The surface this binder covered was a run of helices, lined with aromatic and small nonpolar side chains and edged with arginines, together with some neighboring strands and loops. It belonged to a bacterial InsA N-terminal zinc ribbon domain-containing protein. All the structures and binding effects I describe were model predictions, and experiments might tell a different story.

The target sequence was: MSDAMPSCPSCQSESVVKNGSTRHGKQNYKCRDCGRQFVTNPQWQRVAERVQATQALLERLLLEKMPLAGIVRVLQVSERWLHSYVNAKYEAIPQQVEVQPKPKCRLSVQMDELWSFVDDKGNEQWVWLAIDAETREIVGCYIGERSGASAQKLWESLPGVYRQCAVCYTDFWPSYPVALPSQRHRAVGKETGKTSYIERFNGTLRQRVSRLVRKTLSFSKKLENHIGAIWNFIHHYNASLPVRSSFPF

The starting minibinder was: HKLTAEEYRALFDEFMKEELKEFGVSEESEFIKNFKALVDEIFDELDDEEMKDNVEQAMYLLKKLLRPN

The predicted pose of the binder on its target:
């Protein structure tokens, strides 16, 4: 195996330089970011890759909404640990978007709402979504009832530049005129294609998270886990966009 | 007062027991046994002077294994 430079064991920086040798001839290193000096073994990269692969598999299984009992069987982990891991992940997951800086003009947003529920179909939880028509980023989300108050919460979830500048395209659902500034709201028919990106995202969300609506999944029986699963997918979707993967400023 | 390689391995083993207890994970879980085997392969090659930095690396990777990104 080659002469690849190790990462710093304290801060994981890759800005590491060779810093002489020990009296036993082992390579000493120094981190330029935190100043830590260390001697390490190149085989730690193999261990790190195995840890990363395990976590990547777990994250993919969560995104596919495999029941937790199935994940337990696939990964051979304890059910208690998996529940704790998922609870901690969803508790910490940000419930807002972070978007690249935008010019204060000509922003175009599409909005729609998607039916879901928690535990049983009588406990409806509508997923309100906004997508940037140019970048295809999800830029707003709110989960709640199908009402003007929820549409207003969706509007409030948008980054400020969108609230200042965006034109918002929706269907004719009456909650949107209640919530959106009339000068920048366009209710349109499906034949216009002006809501096609949010409609496609809703199809993807429904397909990828279809188990969210199945009443037998204990994972989705708590509102917090339902919300966390949706935000986990939104963040994964946004992070996977070409505009983000090319220039993640 | 320097520690021997054996003493450092005991410190890691105790750290690992406490981490696994915190998360309710068995030492007999397959992913834990696989992780420990890889760590022990590395530790077997280390002398006393190398242990501190390498134990810290092992501790970091265990924490990363058990926690979400």
């Amino acid at each position: 195996m080659s002469d690849a430079m190790p990462s710093c064991p304290s801060c994981q920086s890759e800005s590491v330089v060779k810093n002489g040798s020990t009296r036993h001839g082992k390579q000493n290193y120094k981190c330029r970011d935190c100043g830590r000096q260390f001697v390490t073994n190149p085989q730690w990269q193999r261990v790190a890759e195995r840890v990363q692969a395990t976590q990547a598999l777990l994250e993919r299984l969560l995104l596919e909404k495999m029941p937790l009992a199935g994940i337990v069987r696939v990964l051979q982990v304890s059910e208690r640990w998996l529940h704790s891991y998922v609870n901690a992940k969803y508790e910490a997951i940000p419930q807002q978007v972070e978007v690249q800086p935008k010019p204060k003009c000509r922003l175009s947003v599409q909005m729609d709402e998607l039916w879901s529920f928690v535990d049983d179909k009588g406990n409806e939880q509508w997923v309100w979504l906004a997508i940037d028509a140019e970048t295809r980023e999800i830029v707003g989300c709110y989960i709640g009832e199908r009402s003007g108050a929820s549409a207003q919460k969706l509007w409030e979830s948008l980054p400020g530049v969108y609230r200042q500048c965006a034109v918002c395209y929706t269907d004719f659902w009456p909650s949107y005129p209640v919530a959106l500034p009339s000068q920048r709201h366009r209710a349109v028919g499906k034949e216009t294609g002006k809501t096609s990106y949010i409609e496609r995202f809703n199809g993807t969300l429904r397909q990828r998270v279809s188990r969210l609506v199945r009443k037998t999944l204990s994972f989705s029986k708590k509102l917090e886990n339902h919300i966390g699963a949706i935000w986990n997918f939104i963040h994964h979707y946004n992070a996977s966009l070409p505009v983000r993967s090319s220039f993640p400023f | 007062h320097k520690l021997t390689a054996e003493e450092y391995r005991a410190l890691f083993d105790e750290f690992m027991k406490e981490e696994l207890k915190e998360f309710g994970v068995s030492e007999e879980s397959e992913f834990i046994k696989n992780f420990k085997a890889l760590v022990d392969e590395i530790f077997d090659e280390l002398d006393d002077e190398e242990m501190k930095d390498n134990v810290e690396q092992a501790m970091y990777l265990l924490k990363k294994l058990l926690r979400p990104n």

The binder's second and third helices lay against target Trp44, Val47 and Val51, while its loops and tail reached target Trp81 and Tyr85. At each step, a script made replacements in the best design so far, which I call the parent sequence.

We began with p.Glu30Pro and p.Asn34Glu, and predicted affinity increased. Both sat in the binder's second helix. Glu30 had only grazed target Gln76, whereas proline, which fits well at the start of a helix, rested against it. Asn34 had lacked a steady partner, and the longer, negatively charged glutamate formed a salt bridge with target Arg50. Either could have helped, and both entered the parent sequence.

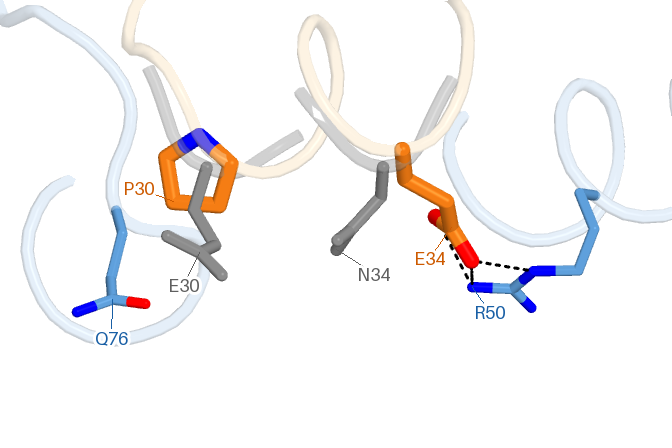
Binder replacements p.Glu30Pro and p.Asn34Glu beside target Arg50 and Gln76, with old side chains in gray, new ones in orange and target residues in blue. These views use one predicted model apiece and draw its polar contacts as dashes; the text follows the consensus of the predictions, so the two can differ.

With p.Phe31Val and p.Pro68Val, predicted binding was reduced. In the second helix, Phe31 had touched target Thr54 and Val77, but the shorter valine reached only Thr54. In the tail, Val68 kept proline's contacts with target Ala88 and Lys89 and lost Tyr85. I inferred a looser nonpolar fit at one or both sites. The pair was dropped.

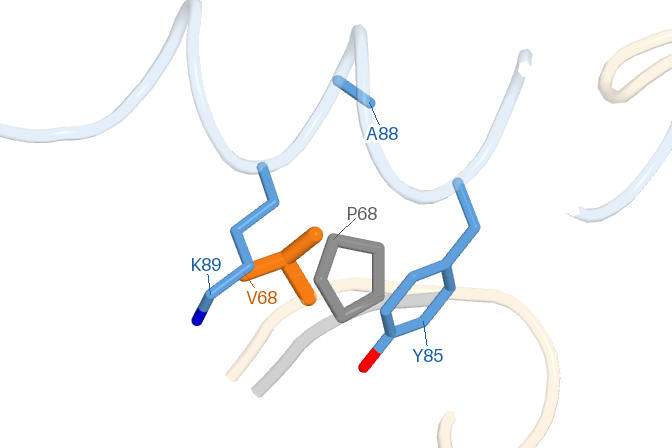
Binder p.Pro68Val with target Tyr85, Ala88 and Lys89.

Next came p.Phe43Met and p.Lys64Met, which left predicted binding essentially unchanged. Methionine at 43, in the second helix, gave up the ring's contact with target Trp44. At 64, in the third, it lost target Val51 but kept the backbone hydrogen bond to Gln55. Binder Asn54 gained a hydrogen bond to target Asn41, perhaps compensating. The parent sequence stayed.

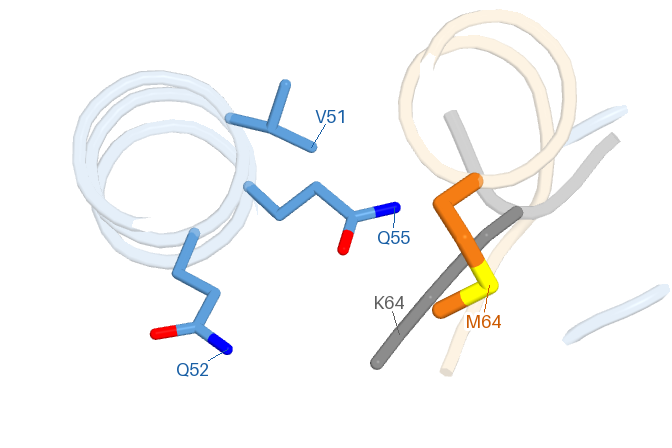
Binder p.Lys64Met with target Val51, Gln52 and Gln55.

The combination of p.Phe31Tyr and p.Tyr60Trp underperformed in silico. Tyr31 held on to target Thr54 but lost Val77, as valine had, which suggested that this site preferred a ring without a polar hydroxyl. Trp60, in the third helix, simply took over tyrosine's contact with target Gln12, while binder Lys64 slipped off target Val51. Neither replacement was kept.

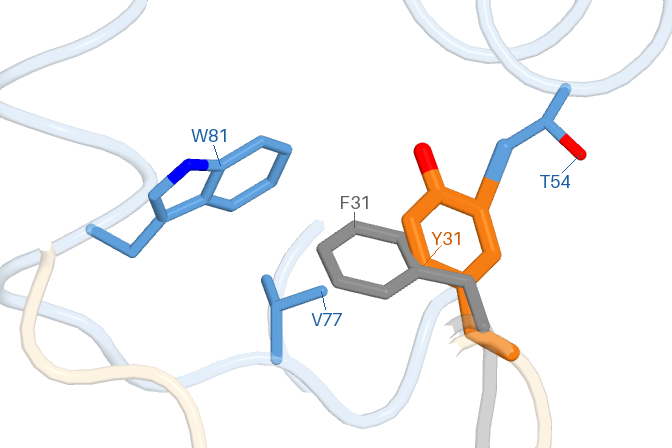
Binder p.Phe31Tyr with target Thr54, Val77 and Trp81.

When p.Glu50Asp was paired with p.Ala58Glu, predicted affinity decreased sharply. The model could no longer place the binder reliably, so only the old contacts offered clues. In the third helix, Glu50 had formed a salt bridge with target Lys26, and Ala58 had nestled against target Trp44. Aspartate may have been too short for the former, or glutamate too large and charged for the latter. Both were discarded.

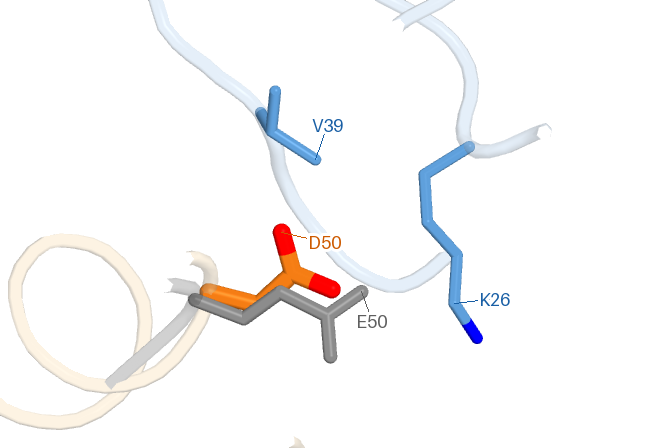
Binder p.Glu50Asp, overlaid on the parent sequence's pose, with target Lys26 and Val39.

The step with p.Glu49Arg and p.Ala58Ile came out far behind in the prediction, again without a dependable binding position. Glu49, in the third helix, had paired with target Arg23, so arginine would have put like charges together. Isoleucine at 58 was nonpolar but bulky and branched. Taken with the previous step, this suggested little room beside target Trp44, although both variants had also altered a salt-bridging residue. This pair was also set aside.

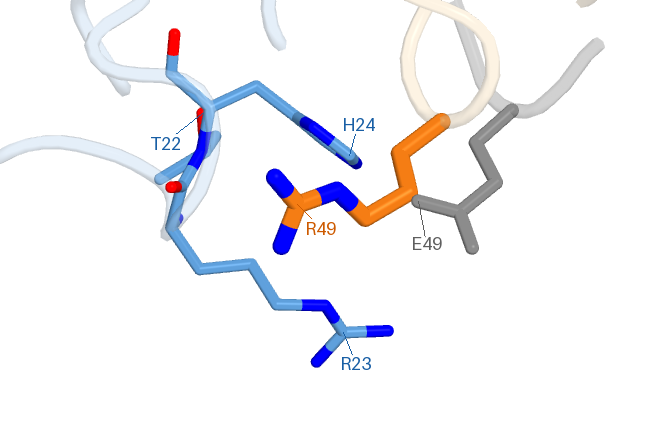
Binder p.Glu49Arg, overlaid on the parent sequence's pose, with target Thr22, Arg23 and His24.

Then p.Gly24His and p.Leu38Met were tried, and predicted binding was improved. In the loop after the binder's first helix, Gly24 had offered only a backbone hydrogen bond to target Ser78. Histidine kept it, and also lay against target Arg80 and hydrogen-bonded to it. In the second helix, Leu38 had been touching target Arg50, and the flexible methionine reached Arg46 and Val47 as well. Broader coverage at either site plausibly helped, and both were carried forward.

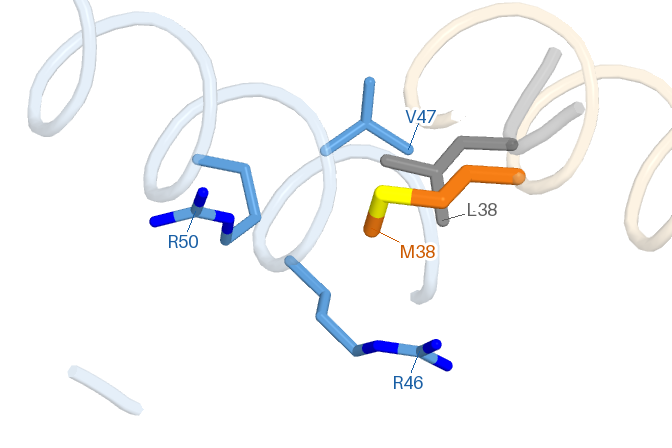
Binder p.Leu38Met with target Arg46, Val47 and Arg50.

The variant carrying p.Phe23Leu and p.Met59Lys outperformed the parent sequence in silico. Phe23, in the first helix, had leaned on target Trp81, which leucine hardly reached. Position 59, in the third helix, had no steady partner before or after, and binder Glu56 lost its salt bridge to target Arg36. The contacts did not explain the gain. This variant became the parent sequence.

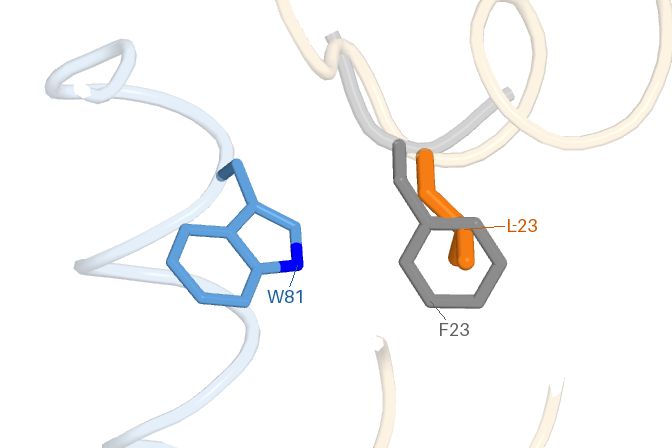
Binder p.Phe23Leu with target Trp81.

Together, p.His24Gln and p.Glu34Gln were expected to reduce affinity. Gln24 reproduced histidine's contacts with target Ser78 and Arg80. Gln34 still touched and hydrogen-bonded to target Arg50, but without a charge it could not make the salt bridge, which seemed the likelier cost. Binder Ser29 also lost its hydrogen bond to the backbone of target Gln76, and binder Phe31 left target Thr54. The parent sequence was retained.

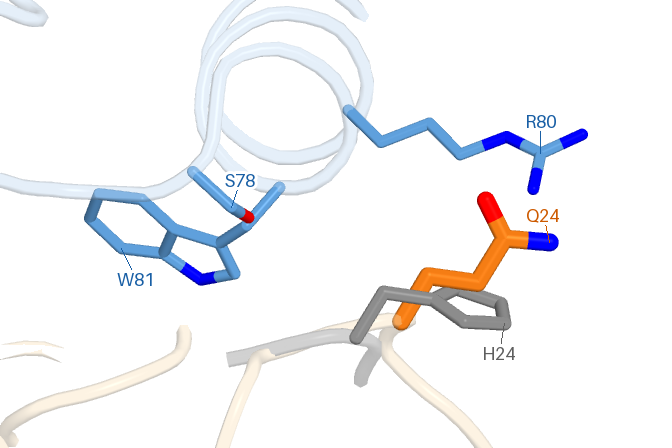
Binder p.His24Gln with target Ser78, Arg80 and Trp81.

Introducing p.Glu27Pro and p.Glu56Ala made little difference to predicted affinity. Loop position 27 had no lasting target contact as either residue. Glu56 was by now unpaired, and alanine merely brushed target Pro9 and Gln12. Little was gained or lost, and neither was adopted.

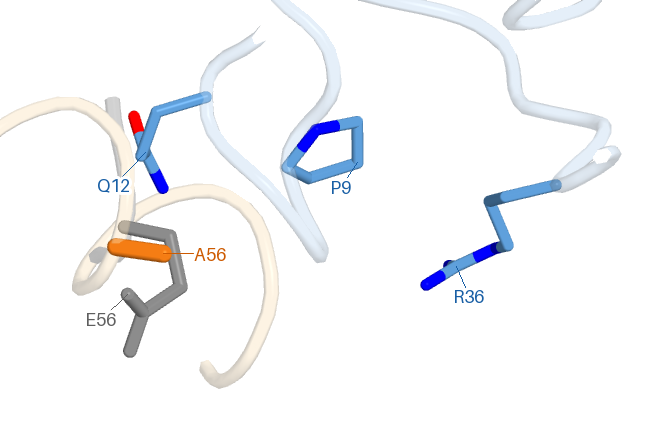
Binder p.Glu56Ala with target Pro9, Gln12 and Arg36.

Another step combined p.Ala5Lys with p.Glu56Ala, and the variant came out about level in the prediction. Neither position 5, in the first helix, nor position 56 engaged the target steadily before or after, so the added lysine had no evident partner. The parent sequence stood.

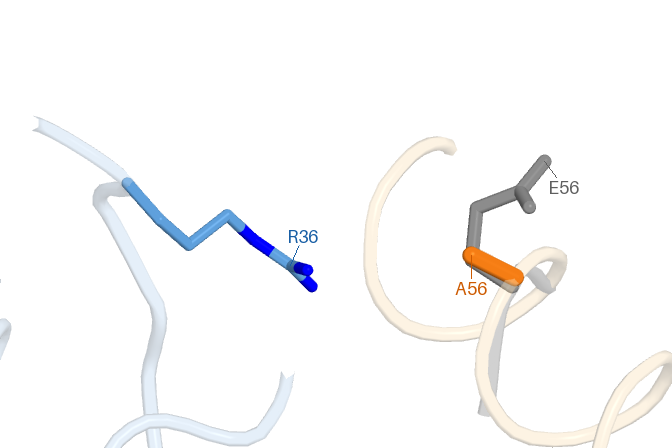
Binder p.Glu56Ala with target Arg36.

For p.Glu34Gln with p.Pro68Ile, predicted binding was greatly reduced. Gln34 lay against target Arg50 without a salt bridge, and Ile68 lost proline's hold on target Tyr85, Ala88 and Lys89. Binder Phe31 shifted from target Val77 and Trp81 to Leu75, and binder Ser29 let go of target Gln76. The drop exceeded that of the earlier Gln34 variant, which pointed to an added cost at the tail, though the accompanying replacements differed. Neither went forward.

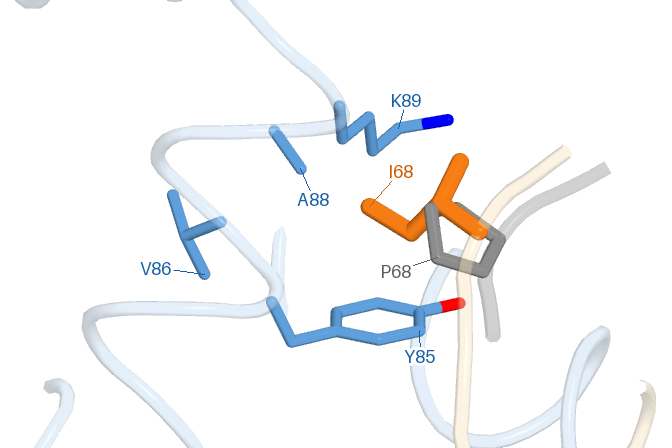
Binder p.Pro68Ile with target Tyr85, Val86, Ala88 and Lys89.

Predicted affinity held roughly steady with p.Val25Met and p.Val39Ala. In the loop, the longer Met25 added target Val77 to valine's contact with Trp81, and in the second helix Ala39 still reached target Trp44. Binder Ser26 gained a backbone hydrogen bond to target Ser78 and binder Glu56 rejoined target Arg36, while binder Arg67 lost its backbone bond to target Gln55. These shifts apparently balanced, and the parent sequence remained.

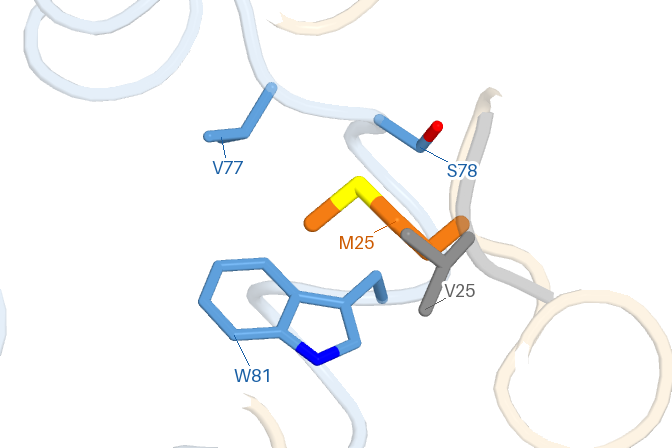
Binder p.Val25Met with target Val77, Ser78 and Trp81.

The replacements p.Leu61Phe and p.Pro68Gly came out behind in the prediction. In the third helix, Phe61 met target Trp44, Val47 and Ala48, just as leucine had, but binder Phe43 and Asn54 no longer nestled against that tryptophan, possibly through crowding. Gly68, flexible and without a side chain, only skimmed target Gln55 and Tyr85, and binder Arg67 lost its bond to Gln55. Both replacements were left out.

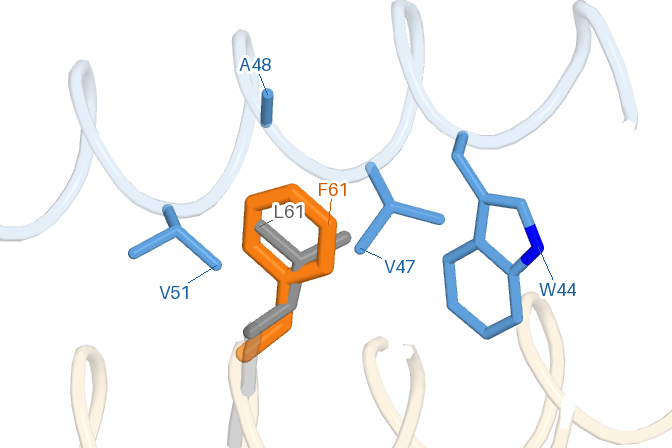
Binder p.Leu61Phe with target Trp44, Val47, Ala48 and Val51.

After p.Ser29Pro and p.Glu56Leu, predicted binding was practically unchanged. Proline, having no hydroxyl, traded serine's hydrogen bond to the backbone of target Gln76 for simple contact, and Leu56 found no partner. Nearby, binder Glu22 and Leu23 took over backbone bonding to target Ser78 from binder His24, and Leu23 met target Val77. Binder His24 stopped resting on target Arg80, and binder Val25 left target Trp81. The loop seemed to have found a comparable arrangement, and the parent sequence was kept.

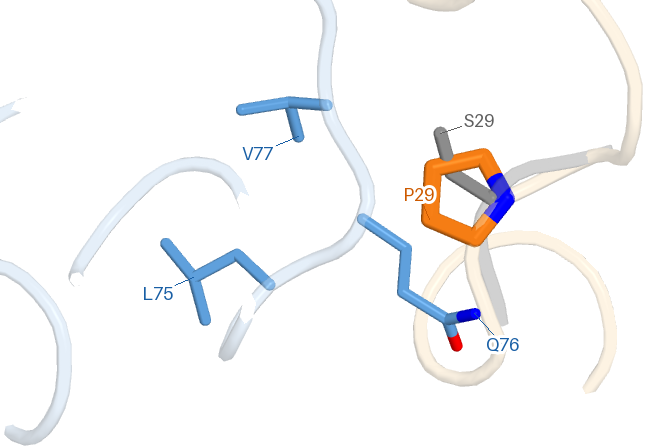
Binder p.Ser29Pro with target Leu75, Gln76 and Val77.

Adding hydroxyls to the second helix, through p.Phe35Tyr and p.Phe43Tyr, was expected to leave affinity much the same. Tyr35 preserved the ring's contacts with target Val47 and Val51. Tyr43 lost target Trp44, as methionine had, so that contact appeared dispensable. Binder Asn54 gained a hydrogen bond to the backbone of target Asn41, and binder Lys64 left target Val51. Neither tyrosine was carried forward.

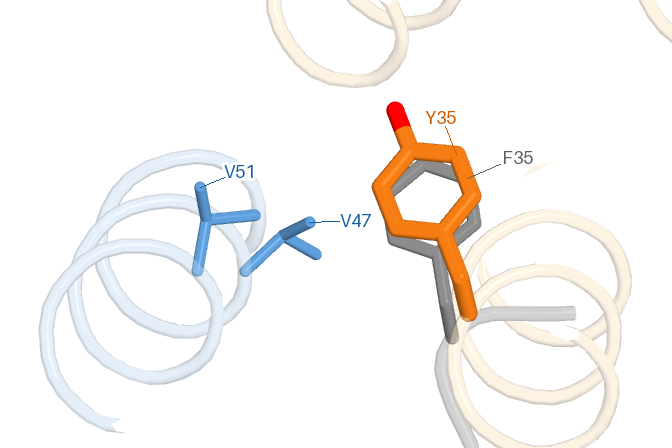
Binder p.Phe35Tyr with target Val47 and Val51.

With p.Asp47Glu and p.Asp53Phe, predicted affinity decreased. In the loop before the third helix, Glu47 kept aspartate's hydrogen bond to the target's own His24 and also lay against it. Within that helix, Asp53 had formed a salt bridge with target Arg36 and touched Phe38, whereas phenylalanine only leaned on the arginine. Losing the charge pair was the more plausible cause, and the parent sequence stayed in place.

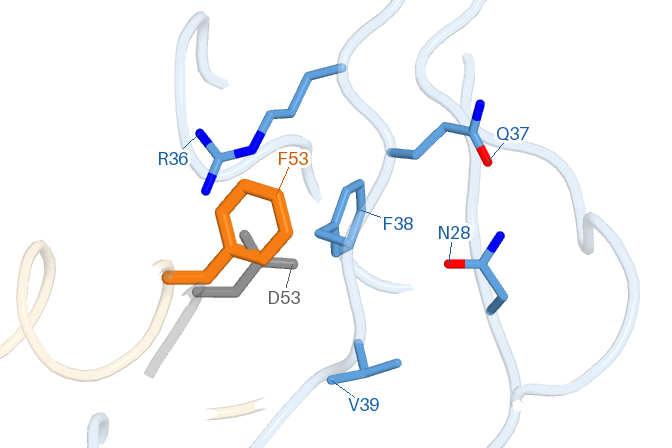
Binder p.Asp53Phe with target Asn28, Arg36, Gln37, Phe38 and Val39.

The best design overall therefore carried p.Phe23Leu, p.Gly24His, p.Glu30Pro, p.Asn34Glu, p.Leu38Met and p.Met59Lys, and it came out far ahead of the start in the prediction.

Its sequence was: HKLTAEEYRALFDEFMKEELKELHVSEESPFIKEFKAMVDEIFDELDDEEMKDNVEQAKYLLKKLLRPN

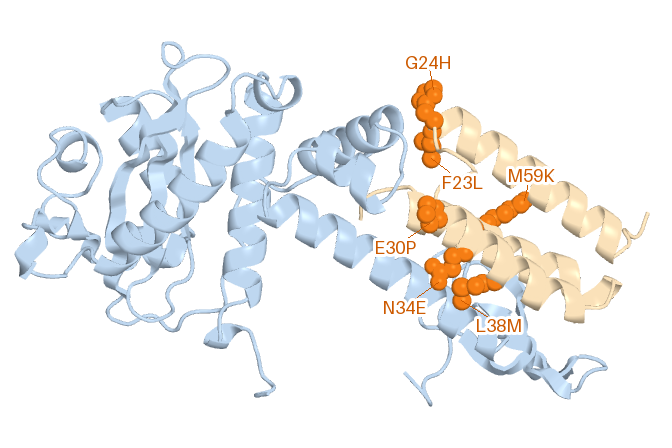
The whole final complex, with the target in pale blue, the binder in pale orange and side chains that differ from the start as orange spheres.

So what did this target want? Because replacements came in pairs, individual preferences remained inferences. The predictions favored a close nonpolar fit, with a small Ala58 and a moderately sized Leu61 against target Trp44, an aromatic ring at 35 over target Val47 and Val51, Phe31 reaching target Val77, and Pro68 beside target Tyr85. Around that core they favored acidic side chains facing arginines, notably Glu34 at target Arg50 and Asp53 at target Arg36. The gains also came with His24 at target Arg80, Pro30 at target Gln76 and Met38 across target Arg46, Val47 and Arg50.

Binder positions 43 and 56 tolerated varied side chains. What the predictions argued against was enlarging Ala58, exchanging Phe31 or Pro68, and removing or reversing the negative charges that paired with the target's arginines.